# Nanobody variants against an Actinomycetes ester cyclase

The target is an ester cyclase from Actinomycetes.

Target sequence: MSREENKVIIRRVFDEIASKGDFDVVDEIYAEDYLDHAPFPGAPAGRAGVKHSIGGLRTAFPDLHVTVEDMSAHGDKVAAHNTWAGTHTGEVLGISPTGRSVSFGGVVVFRLKNGLIVERWAIDLELDLLKELGMNLRWSRPKV

Starting nanobody, numbered sequentially along the chain: EVQLVESGGGLVQAGGSLRLSCVASGITESLIMMAWYRQPPGNERDWVATIIFDRTAYADSVKGRFTVSRDNAKNTLYLQMNSLEPEDTATYYCWDFDYDIWGQGTLVTVSS

Predicted complex (target, then binder):
């Protein structure tokens, strides 16, 4: 598959699954042996974890929207920098609804094989979300 | 052809510091994701740290002691290792995810 075809597939993760809640797309574009190296806490293995994790986020943020800030493809991989936004009206990561409008970011890399997502790596989505919900761990510590 | 060359390994006393470098050559596109792995003697290769765009993540065993960074103008990935412990003894490998290639490794030995 071309780099451009892979980018189109990855855009569907954000535009269709995350932003619209079209979970049938998970079964279409994720491989059965999909591996997430950075799973959301409590997510089951495999592509069921995608449905669980994004479903949980959509329950906590019914107006969830994802903006792709940067996307780059090389070989069989696609990297994206995203901003996730919504209004916190449901439980997430053990945190009761705060009513806050939040915007949180992260970076993700996907590997594709034959037009299917087979692997994921990610940094900071969970941590950024915790910060936005009022969890400020860095300057609550008095020592270095 | 794209190649990765690690350097900066050596013998160091416990509590010491080292800075590893990984230079990428033959690059035609920007590098997005790179990582450090290490292979302790007689063991499997373990993940150490990753950088994606401007974000970094670390294995729990090195968090607070190791810092990954890079200079995109020089296509160089760095690993600053502080407060080294004997269990940090390993061959350290640079991995470039964009090209899916590994360097040959640089040996770090931390003595008691």
């Amino acid at each position: 598959m071309s780099r451009e075809e892979n980018k189109v597939i990855i855009r569907r993760v954000f535009d269709e699954i995350a932003s619209k809640g079209d979970f049938d797309v998970v079964d279409e574009i994720y491989a059965e042996d999909y591996l997430d190296h950075a799973p959301f806490p409590g997510a089951p293995a495999g592509r069921a974890g995608v449905k669980h994790s994004i479903g949980g986020l959509r329950t906590a943020f019914p107006d969830l929207h994802v903006t792709v800030e940067d996307m780059s493809a090389h070989g069989d991989k696609v990297a994206a920098h995203n901003t996730w936004a919504g209004t916190h009206t449901g439980e997430v990561l053990g945190i009761s609804p705060t009513g806050r409008s939040v915007s949180f970011g992260g970076v993700v890399v996907f590997r594709l094989k034959n037009g299917l997502i087979v692997e994921r790596w990610a940094i900071d989505l969970e941590l950024d979300l915790l910060k936005e919900l009022g969890m400020n761990l860095r300057w609550s510590r008095p020592k270095v | 052809e794209v190649q990765l060359v690690e350097s900066g390994g050596g013998l160091v006393q416990a509590g010491g510091s080292l800075r590893l470098s990984c230079v990428a050559s033959g690059i035609t596109e920007s590098l997005i994701m790179m990582a450090w792995y290490r292979q302790p003697p007689g063991n499997e290769r373990d993940w150490v740290a990753t950088i994606i765009f401007d974000r970094t993540a670390y294995a729990d065993s090195v968090k607070g002691r190791f810092t990954v960074s890079r200079d995109n103008a020089k296509n160089t990935l760095y690993l600053q290792m502080n407060s080294l412990e004997p269990e940090d003894t390993a061959t350290y490998y640079c991995w470039d995810f964009d090209y899916d290639i590994w360097g040959q490794g640089t040996l770090v030995t931390v003595s008691s």

All structures and binding outcomes here are computed predictions, and none comes from an assay.

1. F53N replaces a CDR2 ring that rests against target D70, A79, A80, H81 and V107. The predicted grip on the target loosens sharply, so the starting design remains the incumbent. No reliable pose emerges, probably because a small polar amide covers this partly hydrophobic patch poorly.

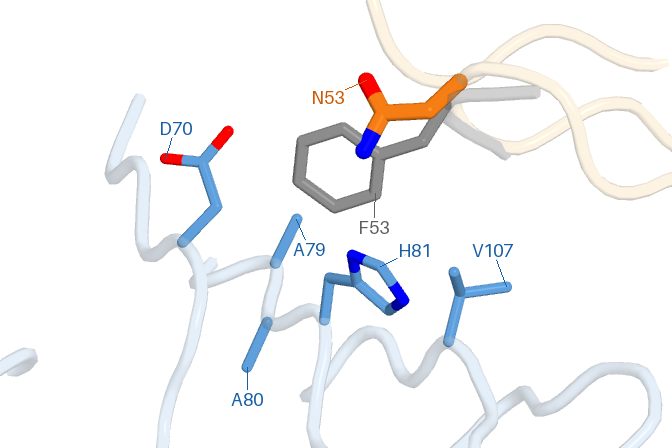
F53N laid onto the earlier pose near target A79, H81 and V107, with the old side chain gray, the new one orange and target residues blue. Each close-up shows one of several predicted models, with close polar atoms joined by dashes; the text goes by what most predictions agree on, which may be fewer bonds.

2. M33F changes a CDR1 methionine touching target V109 and W121, while F53P removes the ring over target A79 and V107. Predicted binding drops steeply, and the variant cannot be placed with confidence. A rigid ring may crowd position 33, or proline may distort CDR2.

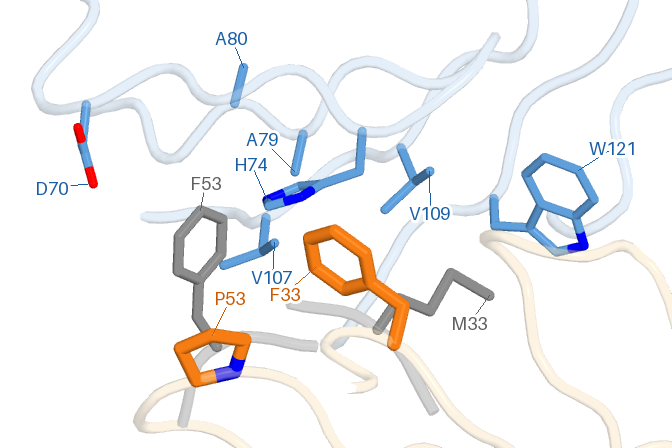
M33F and F53P near target A79, V107, V109 and W121.

3. I52G removes a CDR2 side chain lying on target V107, V109 and I123. It comes with R55Y, replacing an arginine that touches target V107 and I123 and forms salt bridges with D124 and D128. Predicted affinity is far lower than the incumbent's, and the pose is uncertain. Lost hydrophobic bulk and lost charge pairing could each contribute.

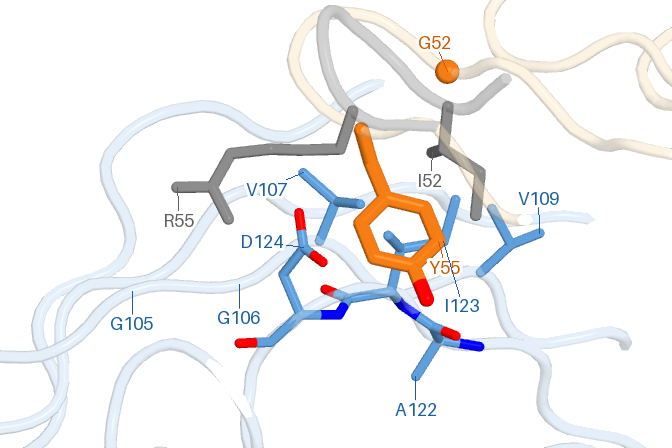
I52G and R55Y laid onto the earlier pose near target V107, I123 and D124.

4. F53L and F97L swap two rings for leucines, one in CDR2 over target A79, H81 and V107, the other in CDR3 against target K77, V109 and W121. The pair produces tighter predicted binding and joins the incumbent. L53 keeps only target V107, and L97 keeps K77 and W121. Binder I32 and M33 lose target S72 and V109 respectively, but I52 gains W121 and A122. Smaller hydrophobic groups may let CDR2 settle better, though neither substitution can be credited alone.

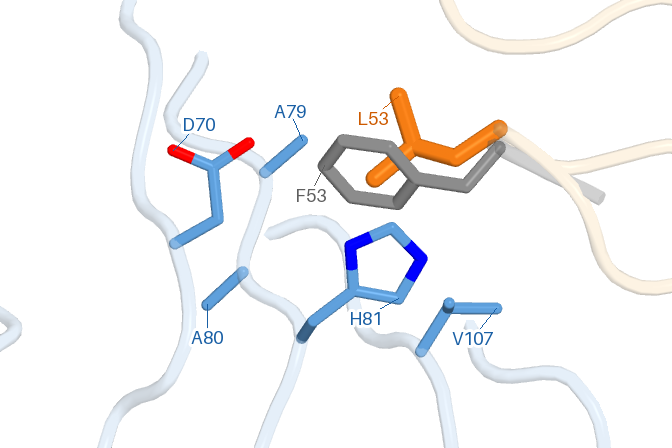
F53L near target A79, H81 and V107.

5. I52V shortens the side chain now spanning target V107, V109, W121, A122 and I123. The variant is predicted to be a worse binder than the incumbent. The pose shifts, and valine holds only target V107 and I123, while binder L53 loses V107. Isoleucine's extra carbon seems to provide useful reach across these strands.

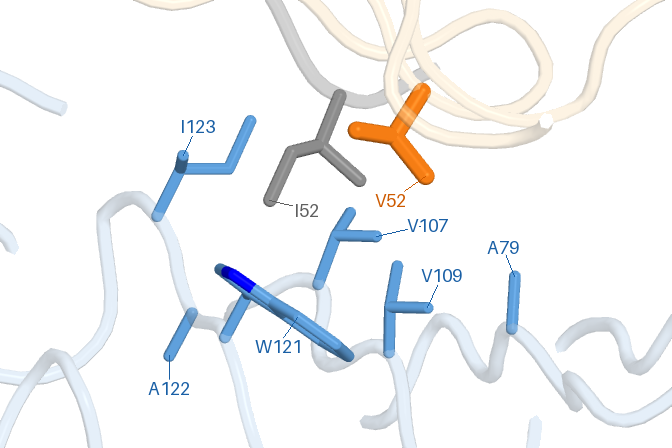
I52V near target V107, V109, W121 and I123.

6. L53N changes the leucine on target V107, and A57W enlarges a CDR2 alanine touching target I123. The modelled grip loosens greatly, leaving no dependable pose. Asparagine at 53 was already unfavorable alone, so the effect of tryptophan's bulk is unresolved.

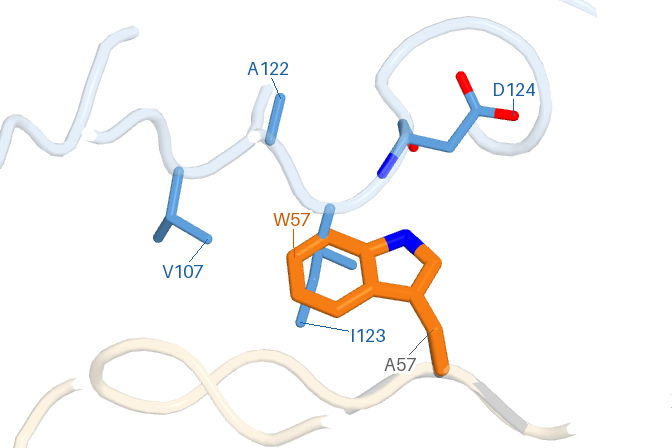
A57W laid onto the earlier pose near target V107, I123 and D124.

7. I32N puts an amide where CDR1 meets target H74, A79 and V109. Predicted binding drops. The nanobody adopts a different pose in which N32 has no lasting contact, suggesting that nonpolar packing here helps anchor the loop.

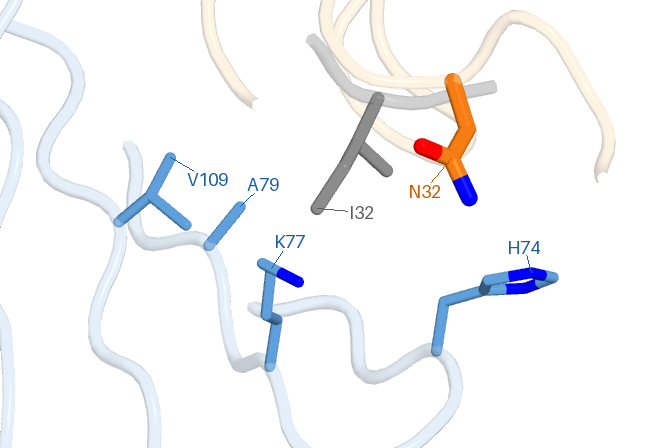
I32N near target H74, A79 and V109.

8. D54N neutralizes a CDR2 aspartate that grazes target H81 and V107, and L97T shortens the leucine against target K77 and W121. Computed affinity is much lower, with no convincing pose. Threonine may cover the target's tryptophan poorly, although the lost charge could also matter.

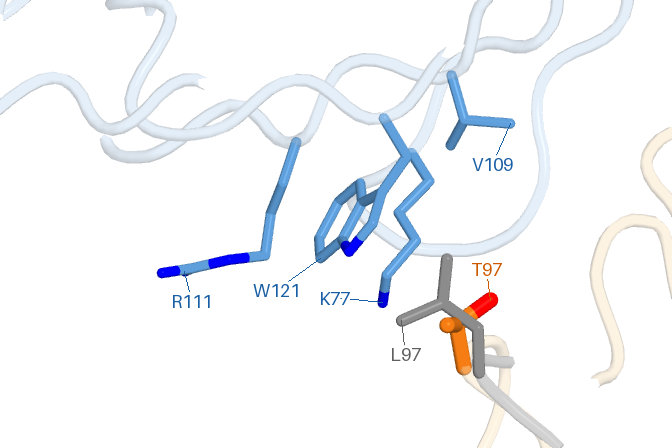
L97T near target K77, V109 and W121.

9. D54K reverses the charge beside target H81 and V107, while L97Q places an amide by target K77 and W121. The pair gives far weaker predicted binding and no trustworthy pose. Glutamine has enough length, so its polarity may be at fault, but this variant too alters position 54.

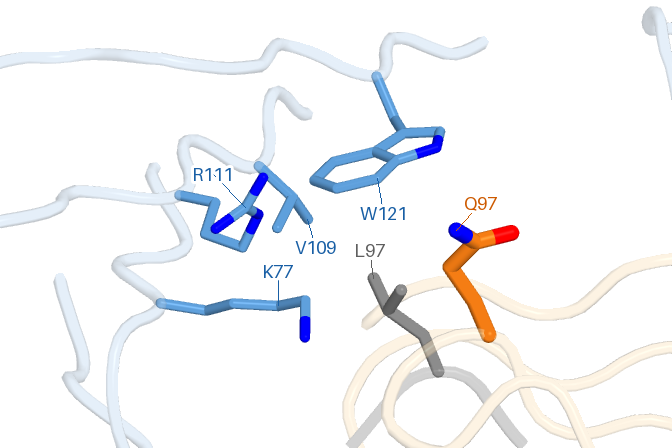
L97Q near target K77, V109 and W121.

10. E29P replaces a CDR1 glutamate that forms a salt bridge with target R3 and a hydrogen bond with H74. L97G strips the side chain from target K77 and W121. The variant is modelled as a much worse binder. In the shifted pose, P29 makes no stable contact and G97 offers just a backbone hydrogen bond to target K77, which apparently cannot offset the two losses.

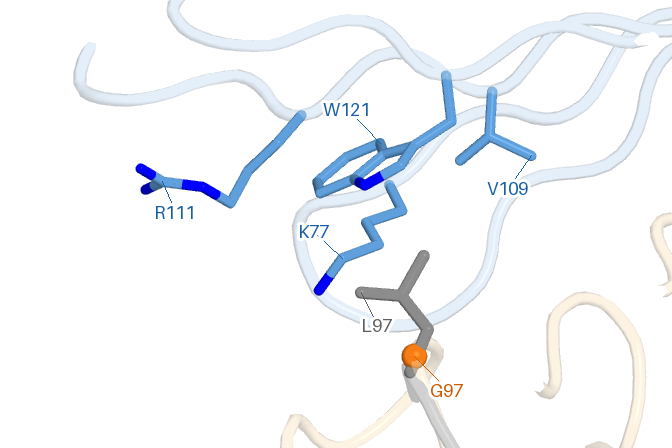
L97G near target K77, V109 and W121.

11. I51Y alters a CDR2 residue that only brushes target I123, and I52V trims its neighbor on the target strands from V107 to I123. The predicted grip loosens. Y51 finds no persistent contact, and V52 again keeps only target V107 and I123. The valine could account for the decline, as it is unfavorable alone.

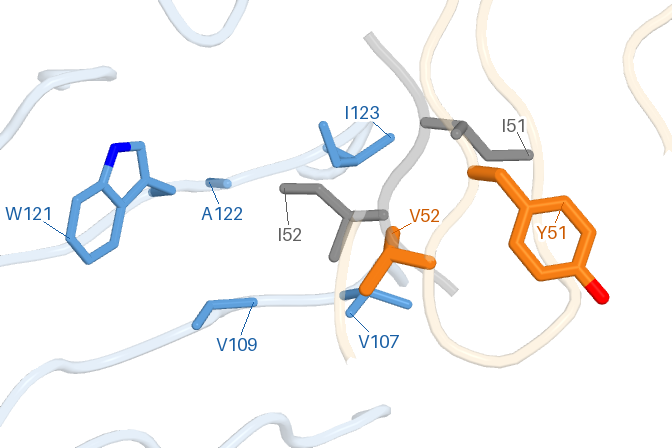
I51Y and I52V near target V107, W121 and I123.

12. I32L moves the branch point of the side chain facing target H74, A79 and V109. Predicted binding stays about level, and the incumbent keeps isoleucine. Leucine gains target S72 and K77 but gives up V109, which binder M33 picks up, while binder I52 loses W121. The exchanges appear to balance.

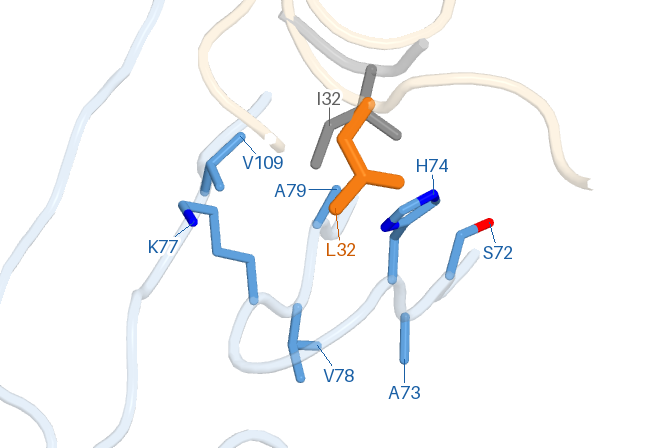
I32L near target S72, H74, K77 and A79.

13. I52F puts a ring at the site spanning target V107, V109, W121, A122 and I123, and L97F restores the original ring by target K77 and W121. Predicted affinity is far lower, and the placement is unreliable. Since the starting design accommodates F97, crowding by F52 is the likelier cause, though it is not isolated.

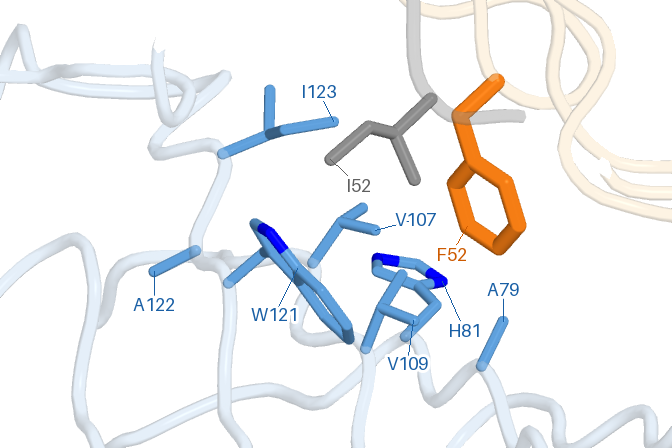
I52F near target V107, V109, W121 and I123.

14. I32F introduces a ring against target H74, A79 and V109. It produces tighter predicted binding and enters the incumbent. F32 keeps those partners and adds target S72, A73, K77 and V78. Binder S30 gains a backbone hydrogen bond to target H74, though I52 loses V109. A broad, flat side chain seems to cover these two strands better than a branched one.

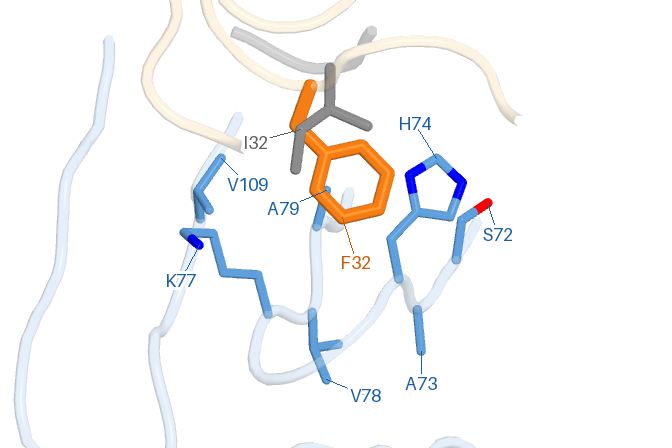
I32F near target S72, H74, K77, V78, A79 and V109.

15. T56A trims a CDR2 residue at the fringe of target I123 and D124, and D100E lengthens a CDR3 aspartate that has no stable contact in the incumbent. The variant is predicted to be a better binder, and both substitutions are kept. A56 remains peripheral, while E100 forms a salt bridge with target R111. Glutamate's longer reach is a plausible explanation, but neither change is tested alone.

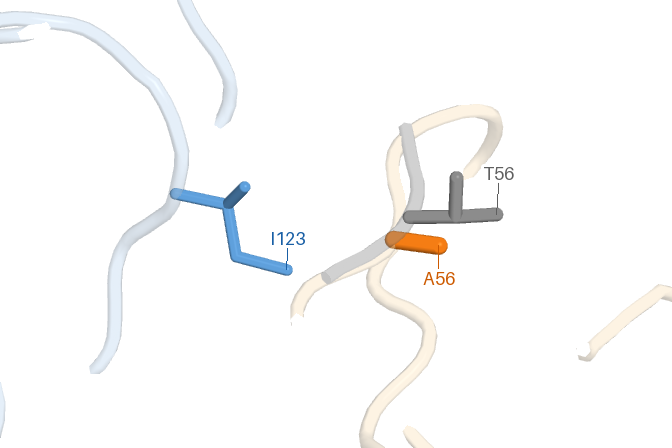
T56A near target I123.

16. A57W adds bulk against target I123, and L97D puts a carboxylate where leucine meets target K77, V109 and W121. The predicted grip loosens sharply, and no credible pose remains. Despite the nearby lysine, burying a charge against valine and tryptophan is probably costly, and W57 may also clash.

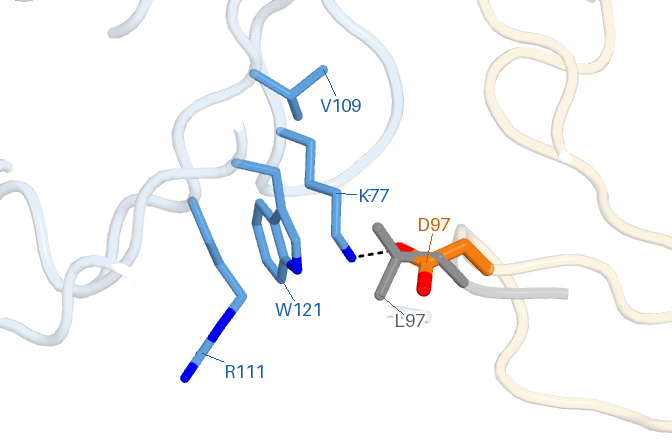
L97D near target K77, V109, R111 and W121.

17. F32L removes the ring covering target S72 to H74, K77 to A79 and V109, while A57V enlarges the side chain on target I123. Predicted binding drops, so the incumbent stands. V57 still touches I123, but L32 loses target A73, V78 and V109. The hydrogen bonds from binder S30 to target H74 and binder D54 to target H81 also disappear. Ring loss fits the earlier results at 32, though valine may contribute.

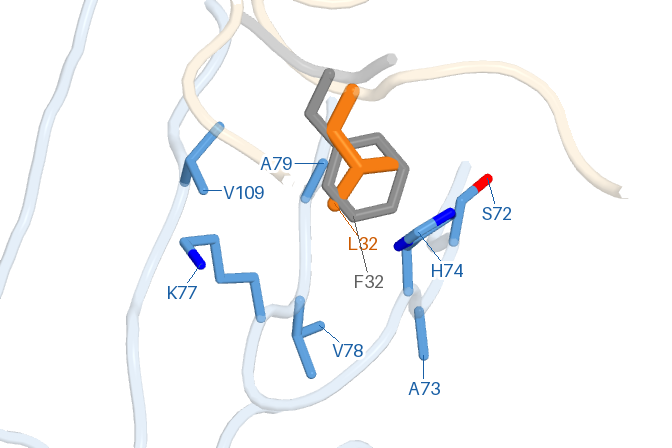
F32L near target A73, H74, V78, A79 and V109.

The best design overall is variant 15, carrying I32F, F53L, T56A, F97L and D100E. It has a confidently modelled interface and is predicted to bind far better than the start.

Its sequence: EVQLVESGGGLVQAGGSLRLSCVASGITESLFMMAWYRQPPGNERDWVATIILDRAAYADSVKGRFTVSRDNAKNTLYLQMNSLEPEDTATYYCWDLDYEIWGQGTLVTVSS

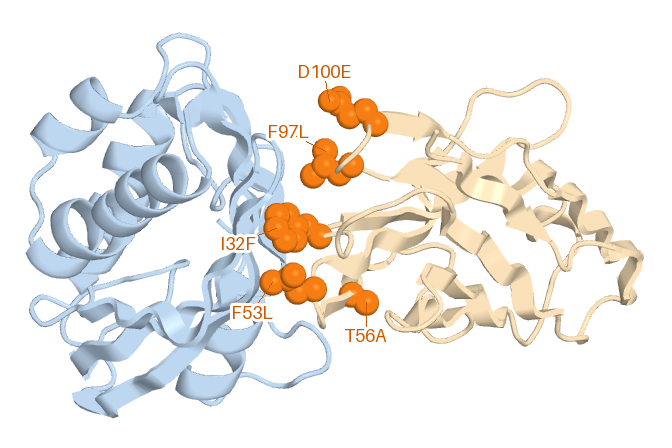
The whole complex, with the target pale blue, the binder pale orange and the side chains changed from the start as orange spheres.

The predictions favor nonpolar side chains of the right size over the target's strands. The clearest preferences are phenylalanine at binder 32, spread from target S72 to A79 and V109, and isoleucine at 52, across target V107, W121, A122 and I123. Leucines at 53 and 97, supported as a pair, cover target A79, H81 and V107 on one side and K77, V109 and W121 on the other. Binder M33 also rests on target W121, and A57 on I123.

Around this core, the favored design pairs binder E29 with target R3, R55 with D124 and D128, and E100 with R111. Binder S30 and D98 hydrogen-bond to target H74, and D54 to H81, though none of these polar contacts is tested in isolation.

The predictions argue against asparagine at binder 32 or 53 and against shortening I52. Polar residues or glycine at 97, rings at 33 or 52, and tryptophan at 57 also look unfavorable, but that evidence comes only from paired substitutions.